Scientist: The target is a thioesterase domain-containing protein from Burkholderiales, possibly a single domain of it: MKTDPILFDDFQPGVSMGEYEEVYDAQQARRWQSIFGSTAQEGANAAPEAASMAVVAMMRAYLHVVAPRPPGNVHARQQLQMHALPRLGESMRIAVTCAGKELRRERRYVDLRVRATGEGGRALFEGLLSLIWAA

The starting minibinder is: MIYDVPKAFRDSGNPDAMIAIALFLFVVSLFNKGLISKKEAKKILKRLKKEVKEEYPEAWPEIKARFKR

Predicted starting complex, target first:
């Protein structure tokens, strides 16, 4: 386990930083229903719940994989593309990769790509976390 | 479908607060993009506020100001 914070210089564009796995279980499904209500059962209304769940899963994957972190990081922008909703009981594997980094006007910009798959490699979502790294 | 949340937030040091803030900003972005109605956004954010206060009480002060906007 790495005990020193991940620094800007440690990011390697194109390189996987790790993988996070969680199961979309009944507890998670109940939590989302509590926040969004029953409207998620209709096709037109399913996308906001699915995307919201993906945002949370993406954040958990980032917090797990990109650790430890220096204090003071800024999350500048988040982008998300949904492909499918996980099924109840399905394991999600979420890979975090450094997509790029740039030092510009003394700010350390880092882009992290997040890719989530289900059973059999079924595509669930892809995300891009745009960060300003503190150190 | 591609979703874009161009709003920045600072790392609080509290993982649960970071997750709650990210979700809050995402819901606001859905409304701003016309993907949910104002009525739906208010209901969701009220429920999210309740969830945060009950489940993450130590994180609530850090994000309270954002729910006032």
């Amino acid at each position: 386990m790495k005990t020193d914070p991940i620094l800007f210089d440690d990011f390697q564009p194109g390189v996987s930083m790790g993988e996070y796995e969680e199961v979309y279980d009944a507890q998670q499904a109940r939590r989302w229903q509590s926040i969004f209500g029953s409207t998620a059962q209709e096709g037109a209304n399913a996308a906001p719940e699915a995307a919201s769940m993906a945002v949370v899963a993406m954040m958990r994957a980032y917090l797990h994989v990109v650790a430890p972190r220096p204090p003071g990081n800024v999350h500048a922008r988040q982008q998300l593309q949904m492909h499918a909703l996980p099924r109840l009981g399905e394991s999600m594997r979420i890979a975090v990769t450094c997509a790029g980094k740039e030092l510009r006007r003394e700010r350390r910009y880092v882009d992290l790509r997040v890719r989530a798959t289900g059973e059999g490699g079924r595509a669930l979502f892809e995300g891009l976390l745009s960060l300003i790294w503190a150190a | 479908m591609i979703y874009d949340v161009p709003k920045a937030f600072r790392d609080s040091g509290n993982p649960d607060a970071m997750i709650a803030i990210a979700l809050f900003l995402f819901v606001v972005s859905l409304f701003n993009k016309g993907l949910i109605s104002k009525k739906e956004a208010k209901k969701i954010l009220k429920r999210l506020k309740k969830e945060v206060k009950e489940e993450y009480p130590e994180a609530w002060p850090e994000i309270k100001a954002r729910f006032k906007r």

All structures and outcomes here are computed, not measured, with each swap judged from its predicted interface.

What does Y3→W + E40→G do to the binder?

Colleague: It comes out behind in the prediction. In the binder's first strand, Y3 rests against the target's A51, L80 and M82. Tryptophan keeps the backbone hydrogen bond to L80 but trades A51 and M82 for V55 and Q78, perhaps because its larger ring sits differently. Binder position 40 has no steady target contact, though glycine could weaken the second helix. Either swap may be responsible, and neither is kept.

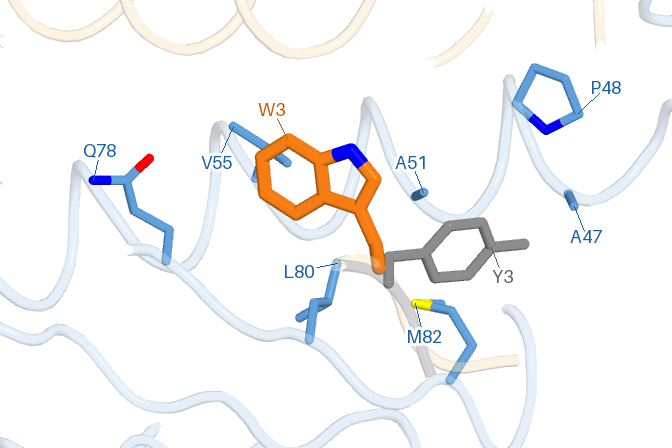
Y3→W, with the old side chain gray, the new one orange, and target residues including A51, V55, L80 and M82 blue. Here and below, any dashes link polar atoms that lie close in one sampled model; the text counts only contacts that most of the models share.

Scientist: What about E51→F, in the second helix?

Colleague: Computed binding is about the same, so the starting design stays. Phenylalanine still touches the target's R31 and I35 but cannot form glutamate's salt bridge with R31. Added nonpolar contact, including binder V27 against target F36, may offset that loss.

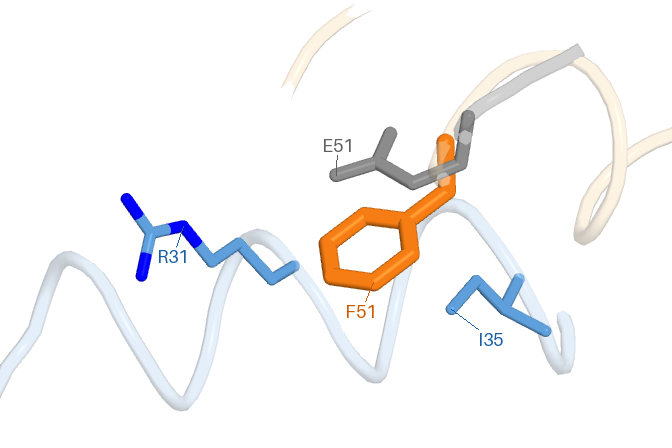
E51→F beside the target's R31 and I35.

Scientist: And F26→R + Y56→E?

Colleague: Predicted affinity is far lower. F26, in the binder's first helix, covers the target's A51, S52 and V55, while arginine retains only V55. Putting a charge on this largely nonpolar patch is probably costly. However, the swap at loop position 56 also removes a faint contact with target R31, so the effects can't be separated.

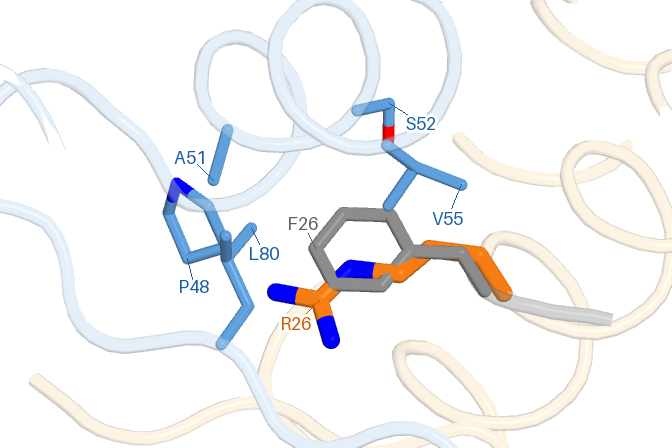
F26→R near the target's A51, S52 and V55.

Scientist: How does F26→W fare alone?

Colleague: Computed binding goes down. Tryptophan keeps phenylalanine's partners, reaches the target's L80 and hydrogen bonds to its S52. Those gains don't explain the result, although the larger ring may fit the space less comfortably.

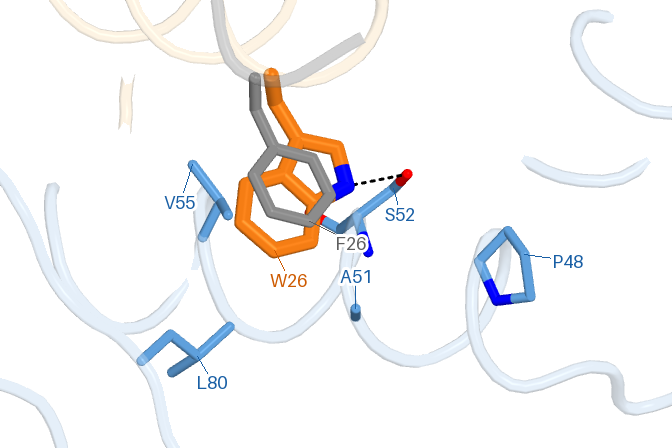
F26→W among the target's A51, S52, V55 and L80.

Scientist: The next step is K7→L, in the loop after the first strand.

Colleague: That comes out ahead in the prediction and becomes the best design so far. Lysine only grazes the target's H75, A76 and Q78, and leucine just brushes H75 and A76, while binder A8 loses its packing against A76. The contacts offer no clear reason. An uncharged side chain might be more welcome beside a target strand that carries R77.

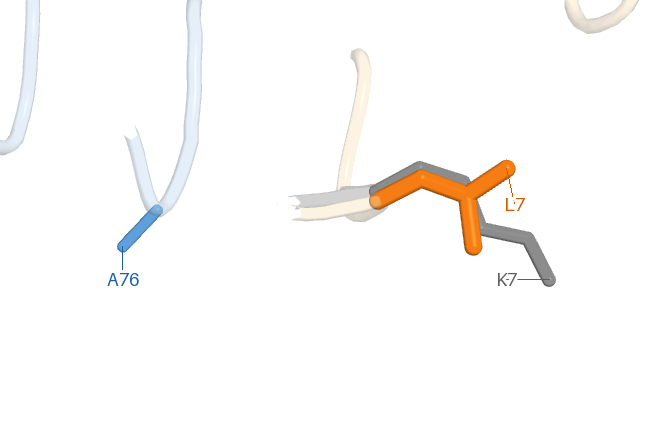
K7→L beside the target's A76.

Scientist: With L7 in place, what does D11→E + M18→I do?

Colleague: Predicted affinity is higher, and both swaps are carried forward. In this design, the binder's loop residue D11 already has a salt bridge to target R69, plus packing and a backbone hydrogen bond with N73. Glutamate, one carbon longer, keeps these, lies against the target's Y62 and H75, and adds hydrogen bonds to Y62, N73 and H75. Binder R10 also meets target V74.

In the first helix, I18 keeps methionine's contact with target L63 but gives up M59 and H75. Glutamate's reach is a plausible explanation, though this step doesn't isolate it.

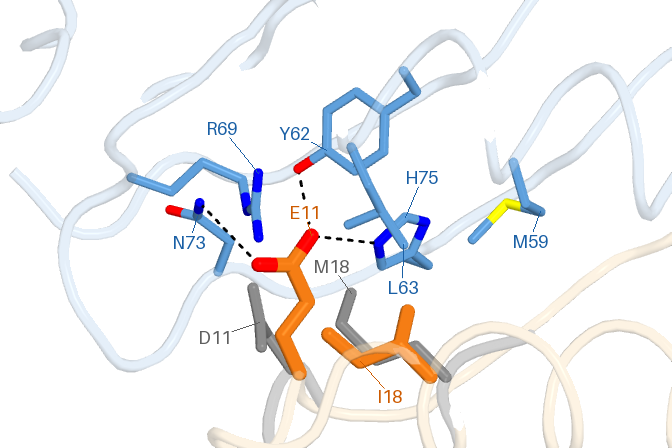
D11→E + M18→I with the target's M59, Y62, L63, R69, N73 and H75.

Scientist: What happens with R47→F, in the second helix?

Colleague: It falls far behind the best design so far in the prediction. Arginine lies along the target's I35 and hydrogen bonds to its backbone. Phenylalanine touches target S34 and I35 but cannot donate that bond. Binder L48 also loses target I35, and binder E55 loses its salt bridge to target R31, suggesting that arginine helps seat this helix.

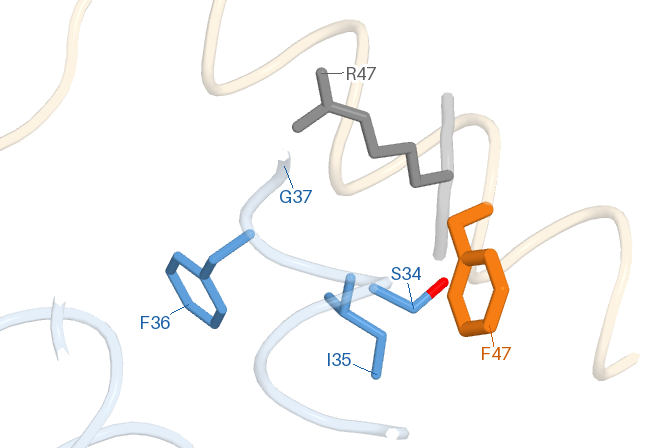
R47→F beside the target's S34, I35, F36 and G37.

Scientist: And L7→K + E11→D, restoring the original residues there?

Colleague: Computed binding drops, so L7 and E11 stay. In the best design so far, L7 contacts target Q78 and makes a backbone hydrogen bond to A76, and with lysine both disappear. Aspartate holds on to target N73 but loses Y62, R69 and H75. This supports L7 and E11 as a pair, since I18 without them doesn't match the best design so far.

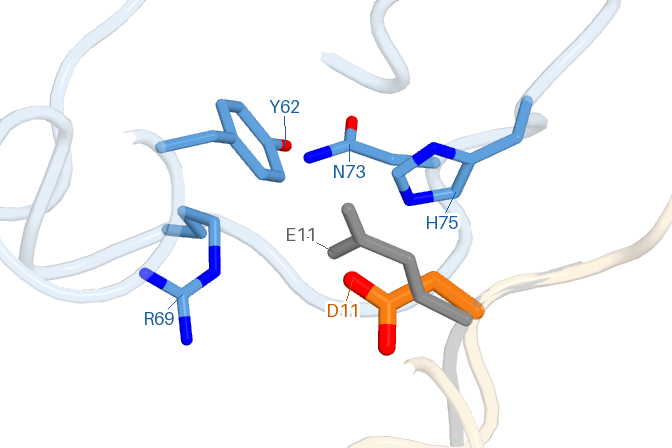
E11→D near the target's Y62, R69, N73 and H75.

Scientist: How about I18→A + F26→Y?

Colleague: Predicted affinity is much lower. Alanine loses the target's L63 and only skims M59. Tyrosine keeps the ring contacts with target A51, S52 and V55 and hydrogen bonds to the backbone of P48, but binder I36 loses its contact with that proline. Lost nonpolar packing, the need to accommodate a hydroxyl, or both could be the cause.

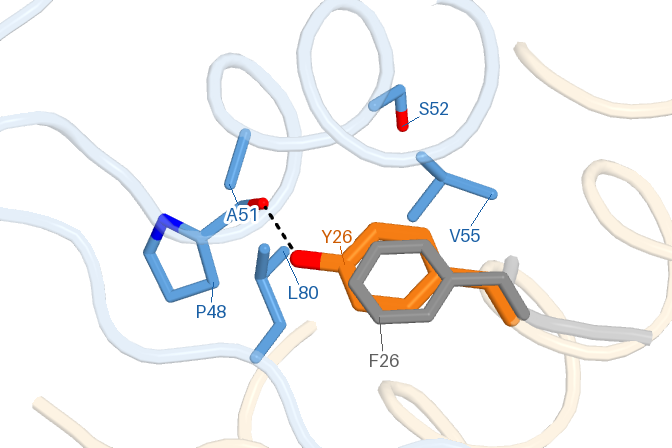
F26→Y among the target's P48, A51, S52 and V55.

Scientist: What does I44→L do in the second helix?

Colleague: Computed binding goes down sharply. Isoleucine sits against the target's F36. Leucine touches both F36 and I35, while binder L48 loses I35. The two side chains are the same size, so moving the branch point may disturb how neighboring residues fit together.

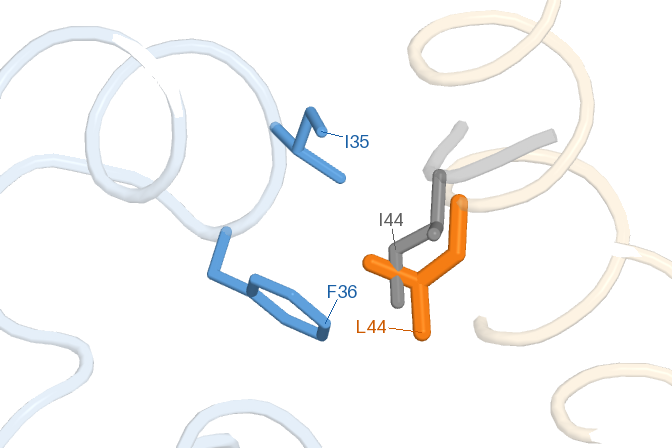
I44→L beside the target's I35 and F36.

Scientist: And I44→M at the same position?

Colleague: It also comes out far behind in the prediction. Methionine keeps target F36 and reaches E49, and some contacts appear elsewhere, but binder R47 loses its bond to the target backbone and binder I36 leaves target P48. Both results suggest that isoleucine's compact shape, branched close to the backbone, matters beyond its being nonpolar.

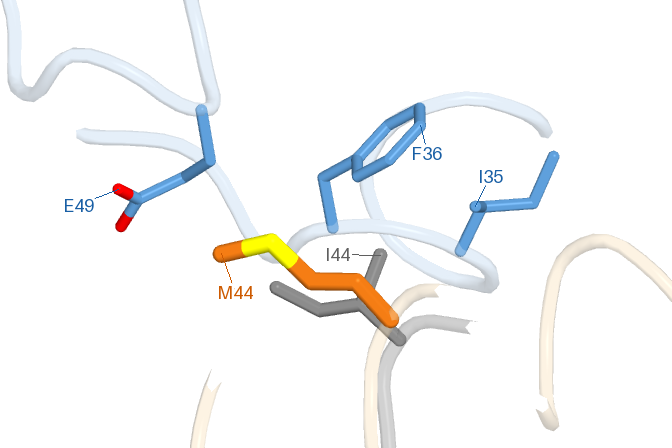
I44→M with the target's I35, F36 and E49.

Scientist: What comes of A22→Y + I36→W?

Colleague: Predicted affinity is essentially unchanged, so neither is kept. In the first helix, A22 touches only target M59, whereas tyrosine also reaches V55, H75, Q78 and L129 and hydrogen bonds to H75. In the binder's loop, W36 keeps target P48 and adds F36 and a hydrogen bond to N45. Meanwhile, binder R10 loses target V74 and binder I18 loses target L63, so gains and losses may cancel.

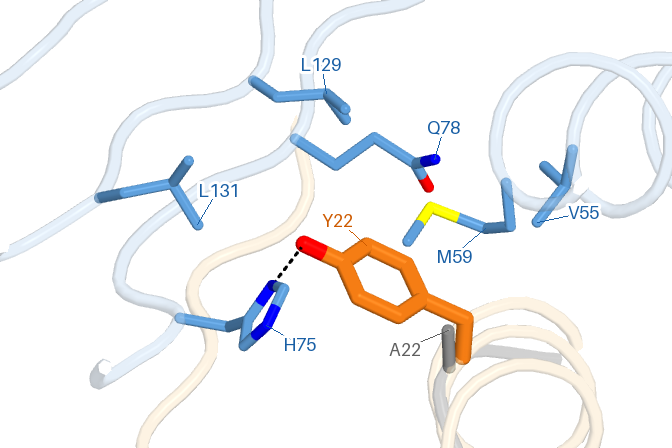
A22→Y among the target's V55, M59, H75, Q78 and L129.

Scientist: And D4→L + A22→F?

Colleague: That pair ends up behind in the prediction. In the first strand, leucine keeps D4's contact with target Q79 but forfeits the salt bridge to R77. F22 extends from target M59 to V55, M58 and Q78, while binder L7 loses its hold on target A76 and Q78. The missing charge could matter, or the ring could be nudging the loop aside.

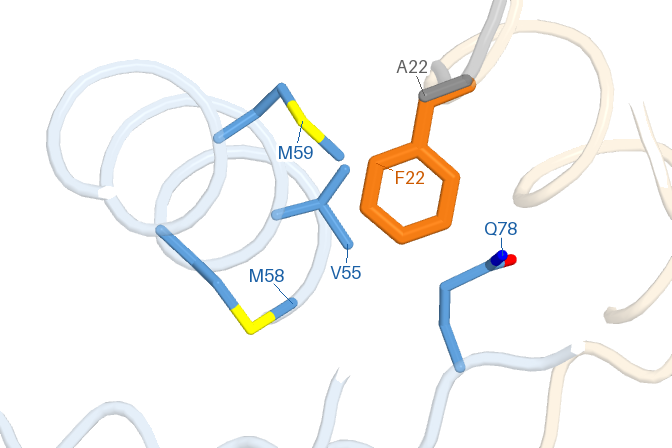
A22→F near the target's V55, M58, M59 and Q78.

Scientist: How does Y3→F + I19→F turn out?

Colleague: Computed binding goes down. F3 retains tyrosine's contacts and adds target M82. In the first helix, F19 keeps target V56 and L63 and adds M59 and R60. Yet binder L7 again loses target A76 and Q78, and binder D4 loses target Q79. The extra packing may come at the expense of alignment along the target strand, though neither swap can be singled out.

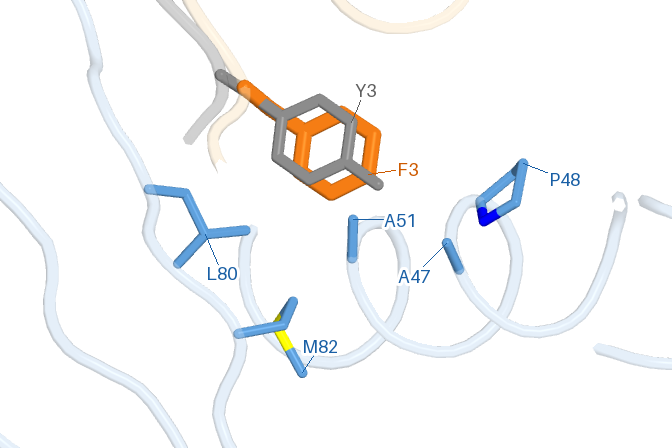
Y3→F beside the target's A51, L80 and M82.

Scientist: What about R47→L?

Colleague: Predicted affinity is lower. Leucine still touches the target's I35, but the hydrogen bond to its backbone is gone, as is the salt bridge between binder E55 and target R31. Phenylalanine loses these too, so nonpolar contact seems a poor substitute for arginine's polar tip.

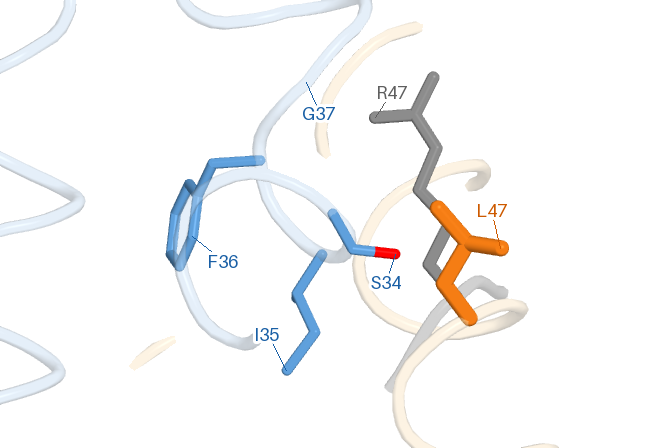
R47→L near the target's S34, I35, F36 and G37.

Scientist: And L23→I + V27→N, both in the first helix?

Colleague: The prediction puts that far behind. I23 keeps leucine's contacts with the target's W32, S52 and V56 and adds V55. N27 turns a glancing contact with target S52 into a hydrogen bond, while binder R47 loses its bond to target I35. The local contacts don't explain so large a drop. Asparagine may be costly to bury, or either swap may strain the helix.

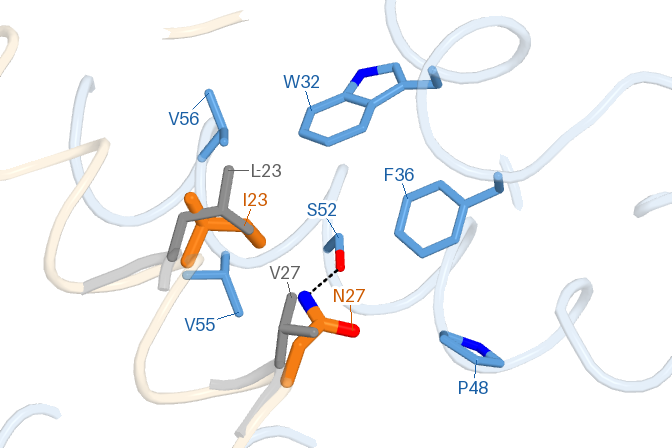
L23→I + V27→N with the target's W32, S52, V55 and V56.

Scientist: What does V28→L + E62→L do?

Colleague: Computed binding goes up, and both swaps are kept. These positions, in the binder's first and third helices, have no lasting target contact before or after. The contact gained is elsewhere, between binder L7 and target R77. Leucine favors helices and might steady the binder's fold, but the contacts don't establish that or say which swap matters.

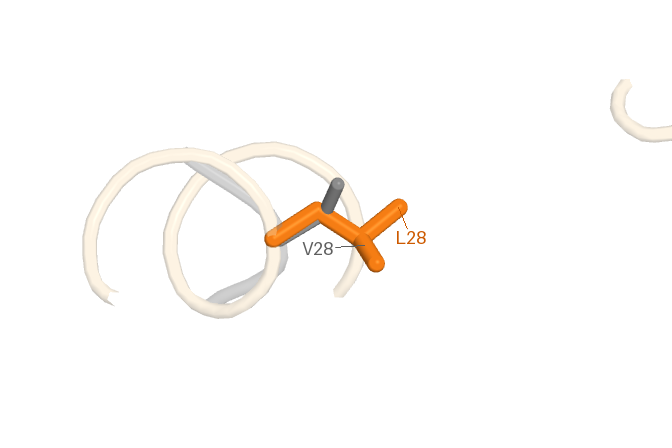
V28→L in the binder, with no target residue close enough to be drawn.

Scientist: Which design is best overall?

Colleague: The one carrying K7→L + D11→E + M18→I + V28→L + E62→L. It comes out far ahead of the start in the prediction, with a confidently modelled interface: MIYDVPLAFRESGNPDAIIAIALFLFVLSLFNKGLISKKEAKKILKRLKKEVKEEYPEAWPLIKARFKR

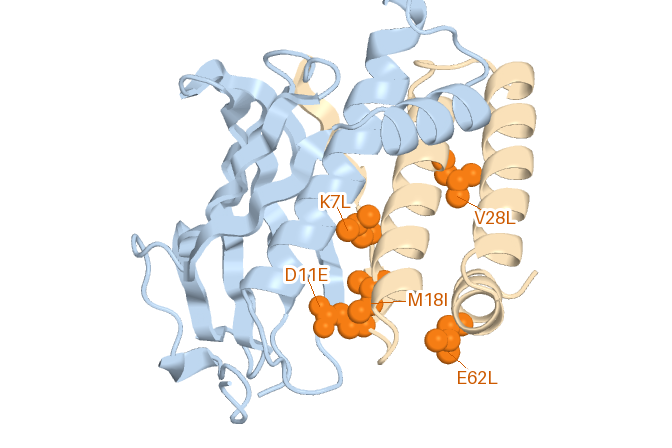
The whole final complex, with the target pale blue, the binder pale orange, and side chains that differ from the start as orange spheres.

Scientist: So what does this target want from a binder?

Colleague: The predictions favor backbone pairing along the target from N73 to M82, supplied by binder M1, Y3, V5, L7, A8, F9 and E11. Along that edge, the favored design has aspartate at binder position 4 facing target R77, leucine at 7, and glutamate at 11 reaching the target's Y62, R69, N73 and H75.

Against the target's helices, they favor closely fitting nonpolar side chains: binder F26 on target A51, S52 and V55, binder I44 on target F36, and binder I18, I19 and L23 across target L63, V56 and W32. Arginine is preferred at binder position 47, probably for its bond to the backbone of target I35. Leucines at binder positions 28 and 62 help as a pair, apparently indirectly.

The predictions argue against enlarging binder F26, reshaping I44 or making R47 nonpolar. Polar swaps at 26 and 27 also fare badly, though only seen alongside other changes, and pairs that put aromatic rings at 19, 22 or 36 bring no gain. Added contacts alone are a poor guide here, and computed binding tends to fall when they come at the cost of existing bonds to the target's backbone.